The target is a VOC family protein from Microbacteriaceae.

Target sequence: MTSSMWVSITSADLARSAAFYEALGFPVNPDFSDEHGTCFELADNLHLMVVARDFFATMTTKEIADPRTHAQVGLNLTRDSRDEVDAIVEKGIAAGGHEPQPAQDLGFMYSRDLEDPDGNNLGFLCISPAD

Starting nanobody, numbered sequentially along its chain: QVQLVESGGGLVQAGGSLRLSCAASGRIYSTDIMAWFRRAPGKEREFVAAIGWGSDTRYYTDSVKGRFTISRDHAKNTVSLQMNSLRPEDTAVYYCAAIRFFPVTARAGPSWGQGTRVTVSA

A model of the two together, with the target as the first chain:
């Protein structure tokens, strides 16, 4: 039996968020999607729930962090190559995201960051094999 | 904030050897990566070698594999680069760097030393 990871983030505009994550190449899982949230498949056992902020608020007594102004958990996804890192980040920028800082190229590691339209963070990186 | 000071640069003939040292002031964490970069005249700074401070995992750019060896000394809080079989193409200012690994999206980038000059004459 294989464990899976389910990560929830909030959105002020589900249609905008869905267009963004679909443009990155993540398919929607309709079995776990409705008018309150959309499930994206990041990998076989890795799921991203994008939940309407007002609906998420009904499930907690805590204040919801504003991803535009507050640091959150880092979500980082590996890619196989520099070109694949560039490709997914460029798709995100074209779909309404932005790059919060310049690419970091350390030779053995190449990374770029992306924020979705709500300010939720994503990192994409490739790492050379160790010697 | 870690402060880095390189030493050991100089003039050497092709085929010779040099050992660079980087002394760190301040704490280096087990998850940090320590690295050497170099900038040749008229070129962009490029990666040379890196070592995980805790893991001892090592990375080298292809042009230095087999010739350069990176190492670290926890007791002295230093990282070193042994450079053998030097070529004129290795002529550059060599920079020590400290890199926080993981996990914030707003990365500060590496902390850099001021550099040490290596000149390899034909």
């Amino acid at each position: 039996m294989t464990s899976s990871m389910w990560v929830s983030i909030t959105s002020a505009d589900l249609a905008r968020s869905a267009a963004f994550y679909e443009a990155l190449g993540f398919p929607v899982n309709p079995d776990f999607s409705d008018e309150h949230g959309t499930c994206f498949e990041l990998a076989d056992n890795l799921h991203l729930m994008v939940v309407a902020r007002d609906f998420f608020a009904t499930m907690t007594t805590k204040e919801i962090a504003d991803p535009r102004t507050h640091a959150q958990v880092g979500l980082n996804l590996t890619r196989d190559s520099r070109d694949e890192v560039d490709a997914i980040v460029e798709k995100g920028i074209a779909a309404g995201g932005h790059e919060p800082q310049p690419a970091q190229d350390l030779g053995f590691m190449y990374s770029r960051d992306l924020e979705d339209p709500d300010g939720n963070n994503l990192g994409f990186l490739c790492i050379s094999p160790a010697d | 904030q870690v402060q880095l000071v390189e030493s050991g640069g100089g003039l050497v003939q092709a085929g010779g050897s040099l050992r660079l040292s980087c002394a760190a002031s301040g704490r280096i964490y087990s998850t940090d990566i320590m690295a050497w970069f170099r900038r040749a005249p008229g070129k962009e700074r490029e990666f040379v070698a890196a070592i995980g401070w805790g893991s001892d995992t090592r990375y080298y750019t292809d042009s230095v594999k087999g010739r350069f060896t990176i190492s670290r000394d926890h007791a002295k809080n230093t990282v070193s680069l042994q450079m053998n079989s030097l070529r004129p193409e290795d002529t550059a200012v060599y920079y020590c760097a400290a890199i926080r690994f993981f996990p914030v999206t707003a990365r500060a980038g590496p902390s850099w030393g001021q550099g040490t000059r290596v000149t390899v004459s034909a």

None of these binders has been made or assayed; all structures and binding effects are predictions.

## Mutant 1: V104->Y and P110->V

Editing V104->Y and P110->V in CDR3 yields a binder predicted to grip the target more firmly than the starting design. V104 has no stable contact, whereas the larger tyrosine reaches target A71, Q72, V73 and N121. Position 110 rests against target L106 either way. Binder A106 gains backbone hydrogen bonds to target N76 and S111, and binder Y59 meets target I127. The edits' separate contributions are unknown, and both pass into the incumbent, the best design so far.

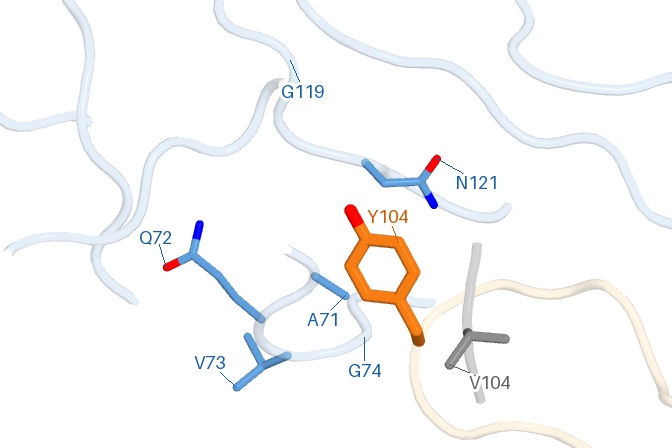
V104->Y, with the old side chain gray, the new one orange, and target A71, Q72, V73, G74, G119 and N121 blue. In every panel, a dashed line is a polar contact in that particular model; the description keeps to bonds found in a majority of the models.

## Mutant 2: F102->S

Binding with F102->S is predicted to improve. Neither residue at this CDR3 position touches the target consistently. Binder R107 gains a hydrogen bond to target Q101, while binder Y60 loses its backbone bond to target D131. The benefit may be indirect, perhaps through loop shape. The incumbent takes the serine.

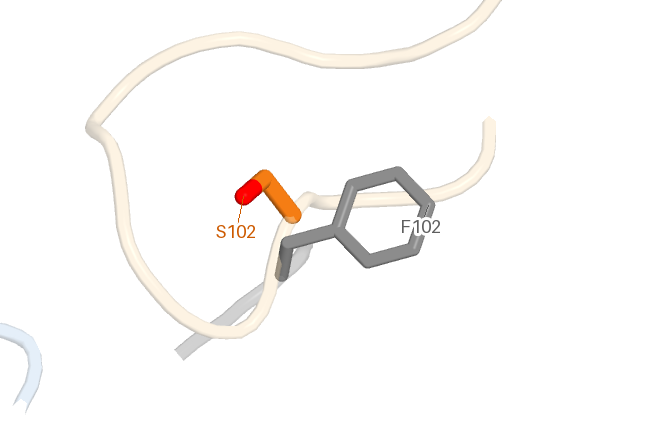
F102->S, with no target residue near enough to show.

## Mutant 3: Y104->L

For this binder, Y104->L is computed to be binding-neutral. Leucine only grazes the target patch that tyrosine covers, A71 to V73 and N121, so the contacts do not explain the tie. Tyrosine stays.

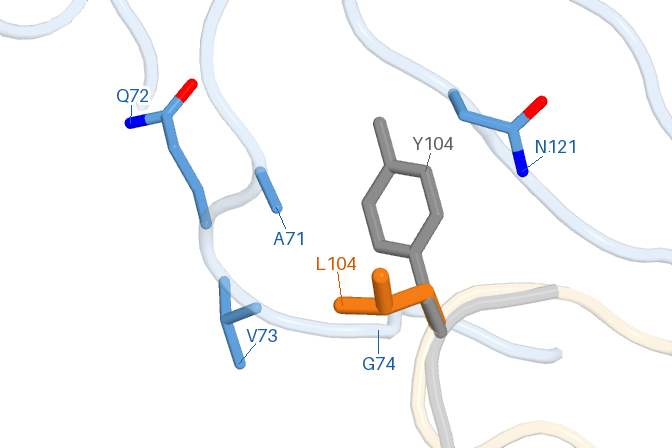
Y104->L beside target A71, Q72, V73, G74 and N121.

## Mutant 4: I33->F

I33->F yields a binder expected to grip just as firmly as the incumbent. Both hydrophobic side chains lie against target F108 from CDR1, and the added ring brings no evident advantage. Binder R107 loses its hydrogen bond to target Q101. The edit is not kept.

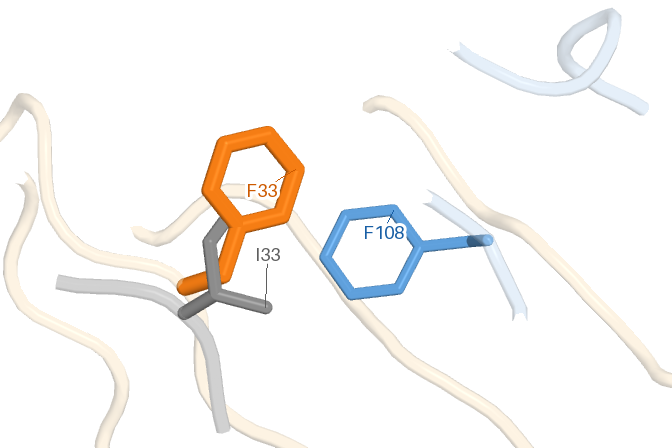
I33->F beside target F108.

## Mutant 5: Y59->L and Y104->H

With Y59->L and Y104->H, predicted binding worsens. In CDR2, Y59 spans target F108 and I127 through A130, but leucine reaches only F108 and A130. Histidine keeps target A71 and Q72 while giving up V73 and N121. Both smaller residues cover less surface, so either could be responsible. The incumbent stands.

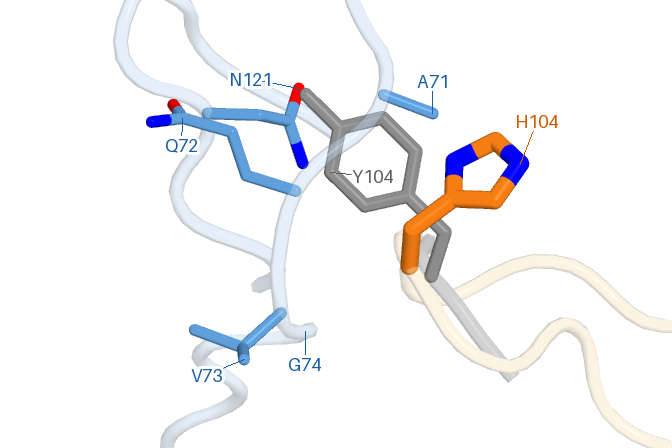
Y104->H beside target A71, Q72, V73, G74 and N121.

## Mutant 6: F101->V

For this binder, F101->V is predicted to hinder binding. The CDR3 phenylalanine leans on target M109, a favorable pairing of an aromatic ring with methionine. Valine makes no lasting contact, probably because it is too short. Phenylalanine stays.

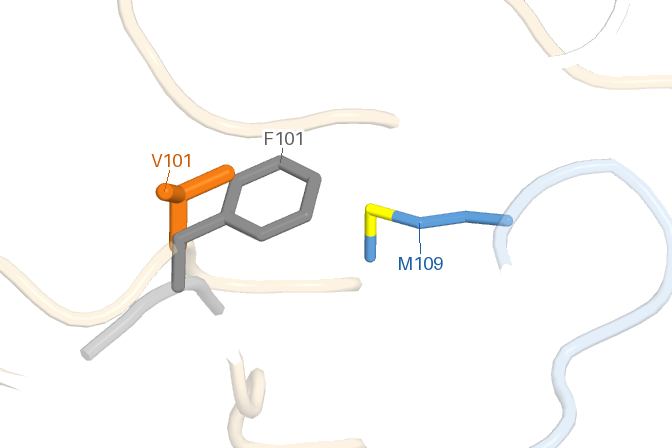
F101->V near target M109.

## Mutant 7: A106->R

A106->R yields a binder modelled to grip less firmly than the incumbent. This CDR3 alanine nestles against target G123 while its backbone hydrogen-bonds to N76, S111 and D113 on the target's strands. Arginine merely rests on N76, suggesting that its bulk holds the backbone away. Alanine stays.

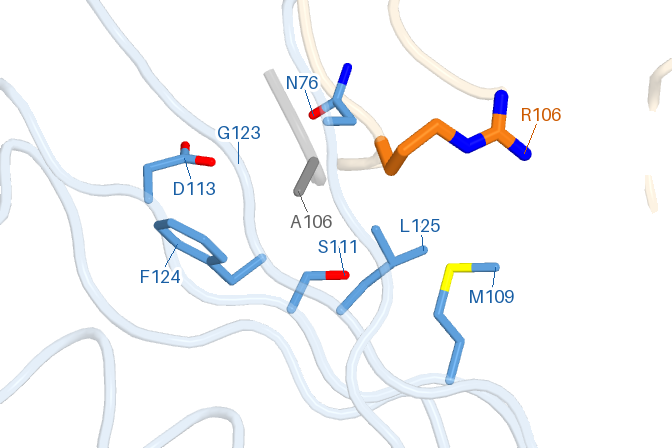
A106->R among target residues including N76, S111, D113 and G123.

## Mutant 8: A106->K

Binding with A106->K is predicted to worsen greatly. Alanine's backbone hydrogen bonds again vanish, and lysine only skims the target's strands, forming no salt bridge with nearby target D113. Size appears to outweigh charge complementarity here. The edit is dropped.

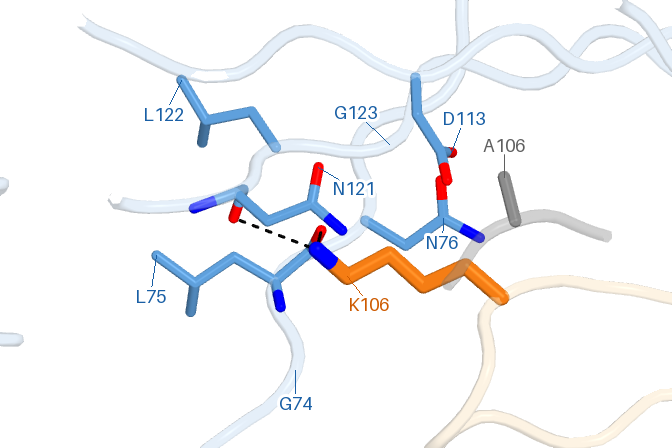
A106->K among target residues including N76, D113, N121 and G123.

## Mutant 9: R107->K

For this binder, R107->K is expected to be binding-neutral. The CDR3 arginine touches target Q101 and Q104 and hydrogen-bonds to Q101 and the P102 backbone. Lysine retains the P102 bond, touches target A103 and Q104, and forms a salt bridge with target D113, apparently an even trade. Arginine stays.

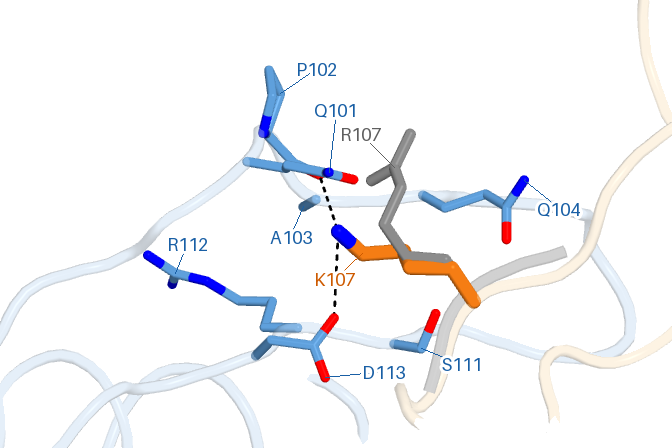
R107->K beside target Q101 to Q104 and S111 to D113.

## Mutant 10: Y59->D and F101->N

Together, Y59->D and F101->N yield a binder predicted to grip far less firmly than the incumbent. Aspartate scarcely reaches target F108 and the terminal loop where tyrosine lies, and asparagine only brushes target M109. Lost aromatic packing is a plausible cause, though the cost cannot be divided between the edits. Neither is kept.

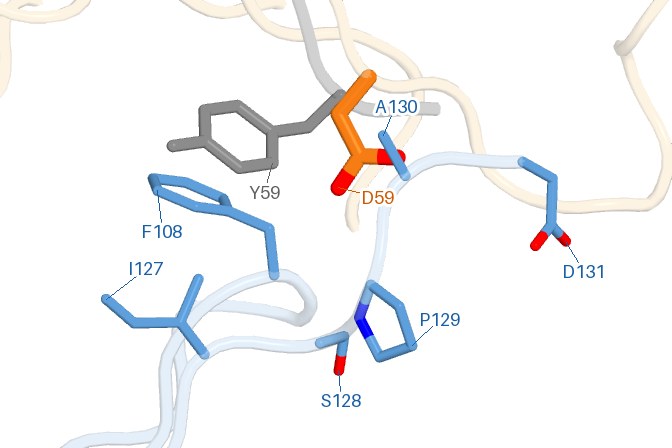
Y59->D beside target F108 and I127 to D131.

## Mutant 11: P103->K

With P103->K, computed binding worsens sharply. Proline only grazes target G74, and lysine finds no stable partner, but neighboring binder Y104 loses target A71, Q72 and V73. The rigid proline probably shapes CDR3 to present that tyrosine, and it stays.

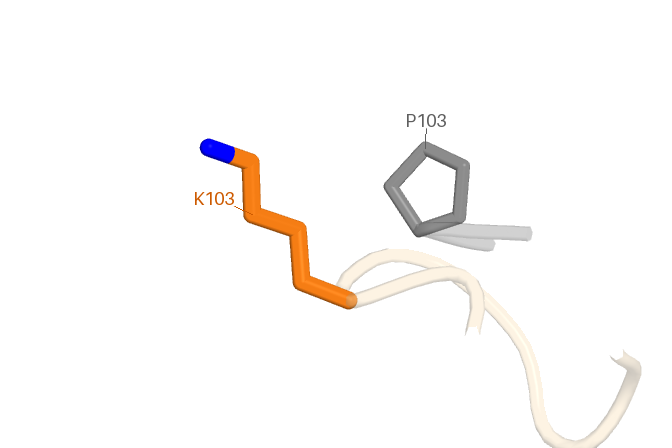
P103->K, with no target residue near enough to show.

## Mutant 12: I33->V

For this binder, I33->V is predicted to help binding. Valine preserves isoleucine's contact with target F108, and binder F101 now reaches that ring too. Trimming one carbon may let the surrounding side chains close in. This mutant becomes the incumbent.

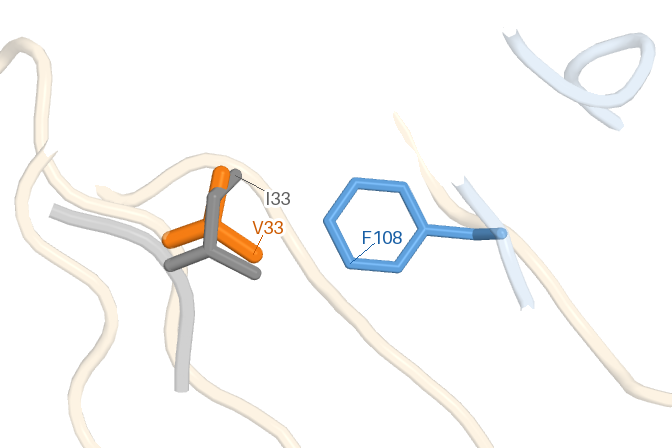
I33->V beside target F108.

## Mutant 13: A50->I

A50->I yields a binder expected to grip less firmly than the incumbent. This CDR2 position still touches target F108, but binder V33 loses that ring, and binder Y59 loses target I127 and A130. The larger residue seems to displace its neighbors, and added contacts with target D131 do not compensate. Alanine stays.

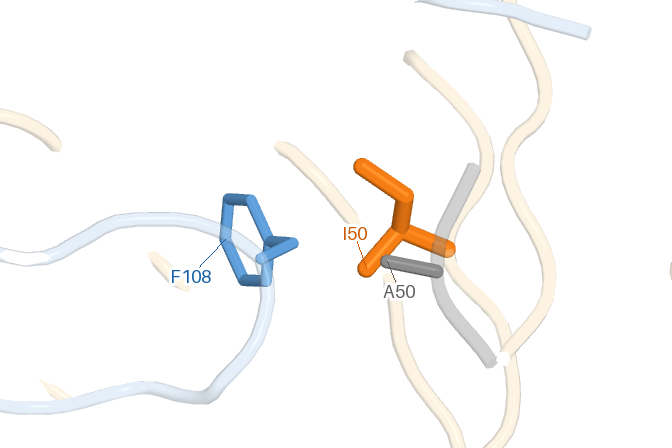
A50->I beside target F108.

## Mutant 14: I99->W

Binding with I99->W is predicted to worsen severely. The CDR3 isoleucine fits against target L106 and F108. The tryptophan mutant cannot be placed reliably on the target, so crowding is only a conjecture. Isoleucine stays.

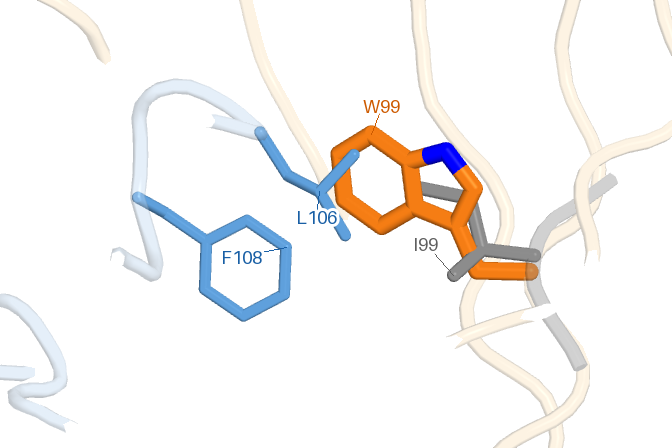
I99->W with target L106 and F108.

## Mutant 15: Y104->H and T105->I

For this binder, Y104->H with T105->I is computed to hinder binding greatly. Of tyrosine's target partners, histidine retains only A71. Threonine rests on target D113, which isoleucine hardly reaches, and binder A106 loses its backbone bond to that aspartate. This stretch of CDR3 may be unseated by either edit or both. The incumbent stands.

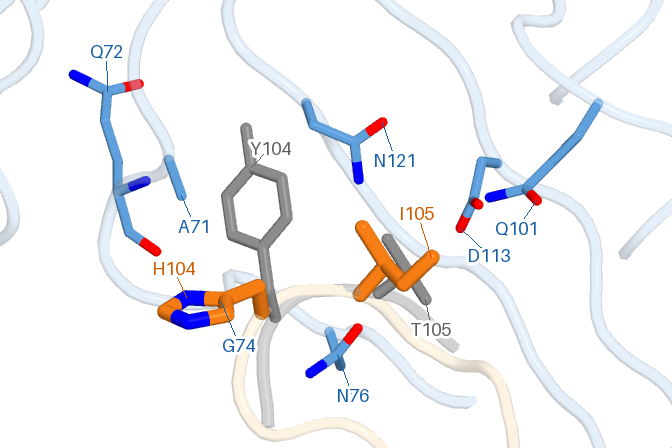
Y104->H and T105->I near target residues including A71, Q72, D113 and N121.

## Mutant 16: A50->W

A50->W yields a binder predicted to grip less firmly than the incumbent. Tryptophan keeps alanine's contact with target F108, but binder V33, F47 and Y59 lose target F108, G107 and I127, respectively. Despite new hydrogen bonds to target S128 and D131, bulk again seems to disturb the packing. Alanine stays.

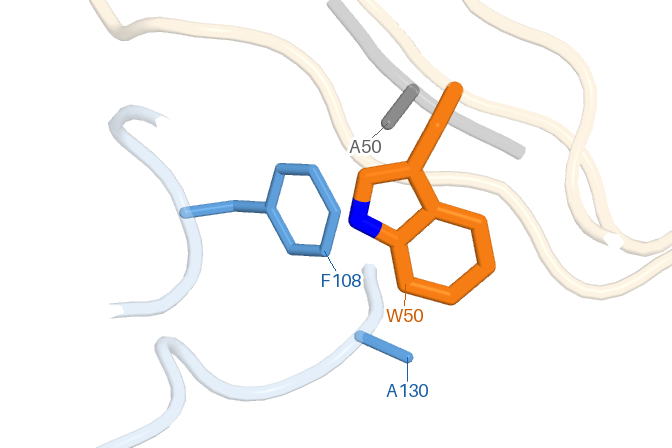
A50->W beside target F108 and A130.

## Mutant 17: T105->S

Binding with T105->S is expected to hold. Serine touches target D113 more lightly than threonine does, which suggests that threonine's methyl group contributes little. The incumbent is unchanged.

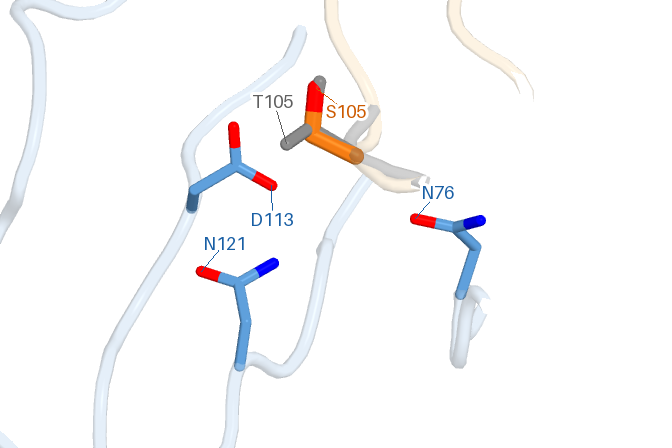
T105->S near target N76, D113 and N121.

## Mutant 18: R107->L

For this binder, R107->L is predicted to hinder binding severely. Leucine still touches target Q101 and Q104 but cannot make arginine's hydrogen bonds to target Q101 and P102. Since lysine is tolerated, this position probably needs a long, positively charged hydrogen-bond donor. Arginine stays.

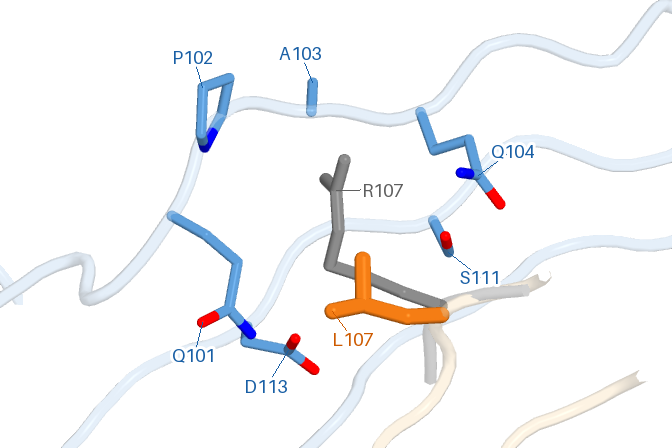
R107->L beside target Q101 to Q104, S111 and D113.

## The best design and its interface

Mutant 12 is the best overall. It carries I33->V, F102->S, V104->Y and P110->V, and is predicted to bind far better than the starting design.

Final sequence: QVQLVESGGGLVQAGGSLRLSCAASGRIYSTDVMAWFRRAPGKEREFVAAIGWGSDTRYYTDSVKGRFTISRDHAKNTVSLQMNSLRPEDTAVYYCAAIRFSPYTARAGVSWGQGTRVTVSA

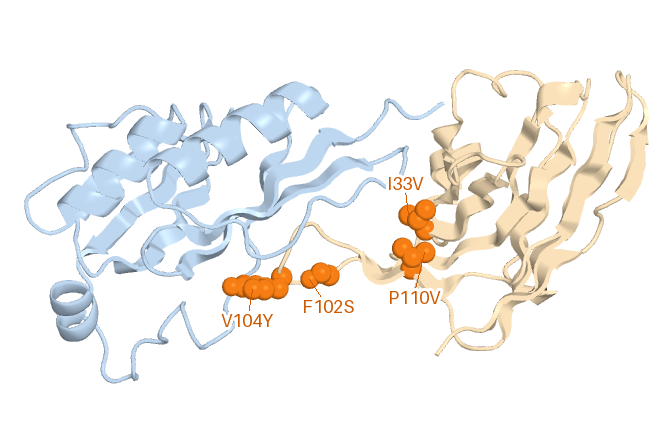
The final complex, with the target pale blue, the binder pale orange, and side chains that differ from the start as orange spheres.

The predictions favor a closely fitted hydrophobic surface around target L106, F108 and M109, supplied by binder V33, F37, F47, A50, Y59, I99 and F101. Small side chains suit binder positions 33 and 50, isoleucine suits 99, and an aromatic ring suits 101. Binder Y59 also covers the target's terminal loop, although it is never edited alone, and the unedited binder K65 forms a salt bridge with target D131.

Along the target's strands and adjoining loops, the predictions favor a binder with proline at 103, tyrosine or leucine at 104, threonine or serine at 105, alanine at 106 to let the backbone hydrogen-bond, and arginine or lysine at 107. Serine is preferred to phenylalanine at 102, even without a steady target contact. The edits to avoid are those that add bulk at 50, 99 or 106, remove the ring at 101, replace the proline at 103 with lysine, or make 107 nonpolar.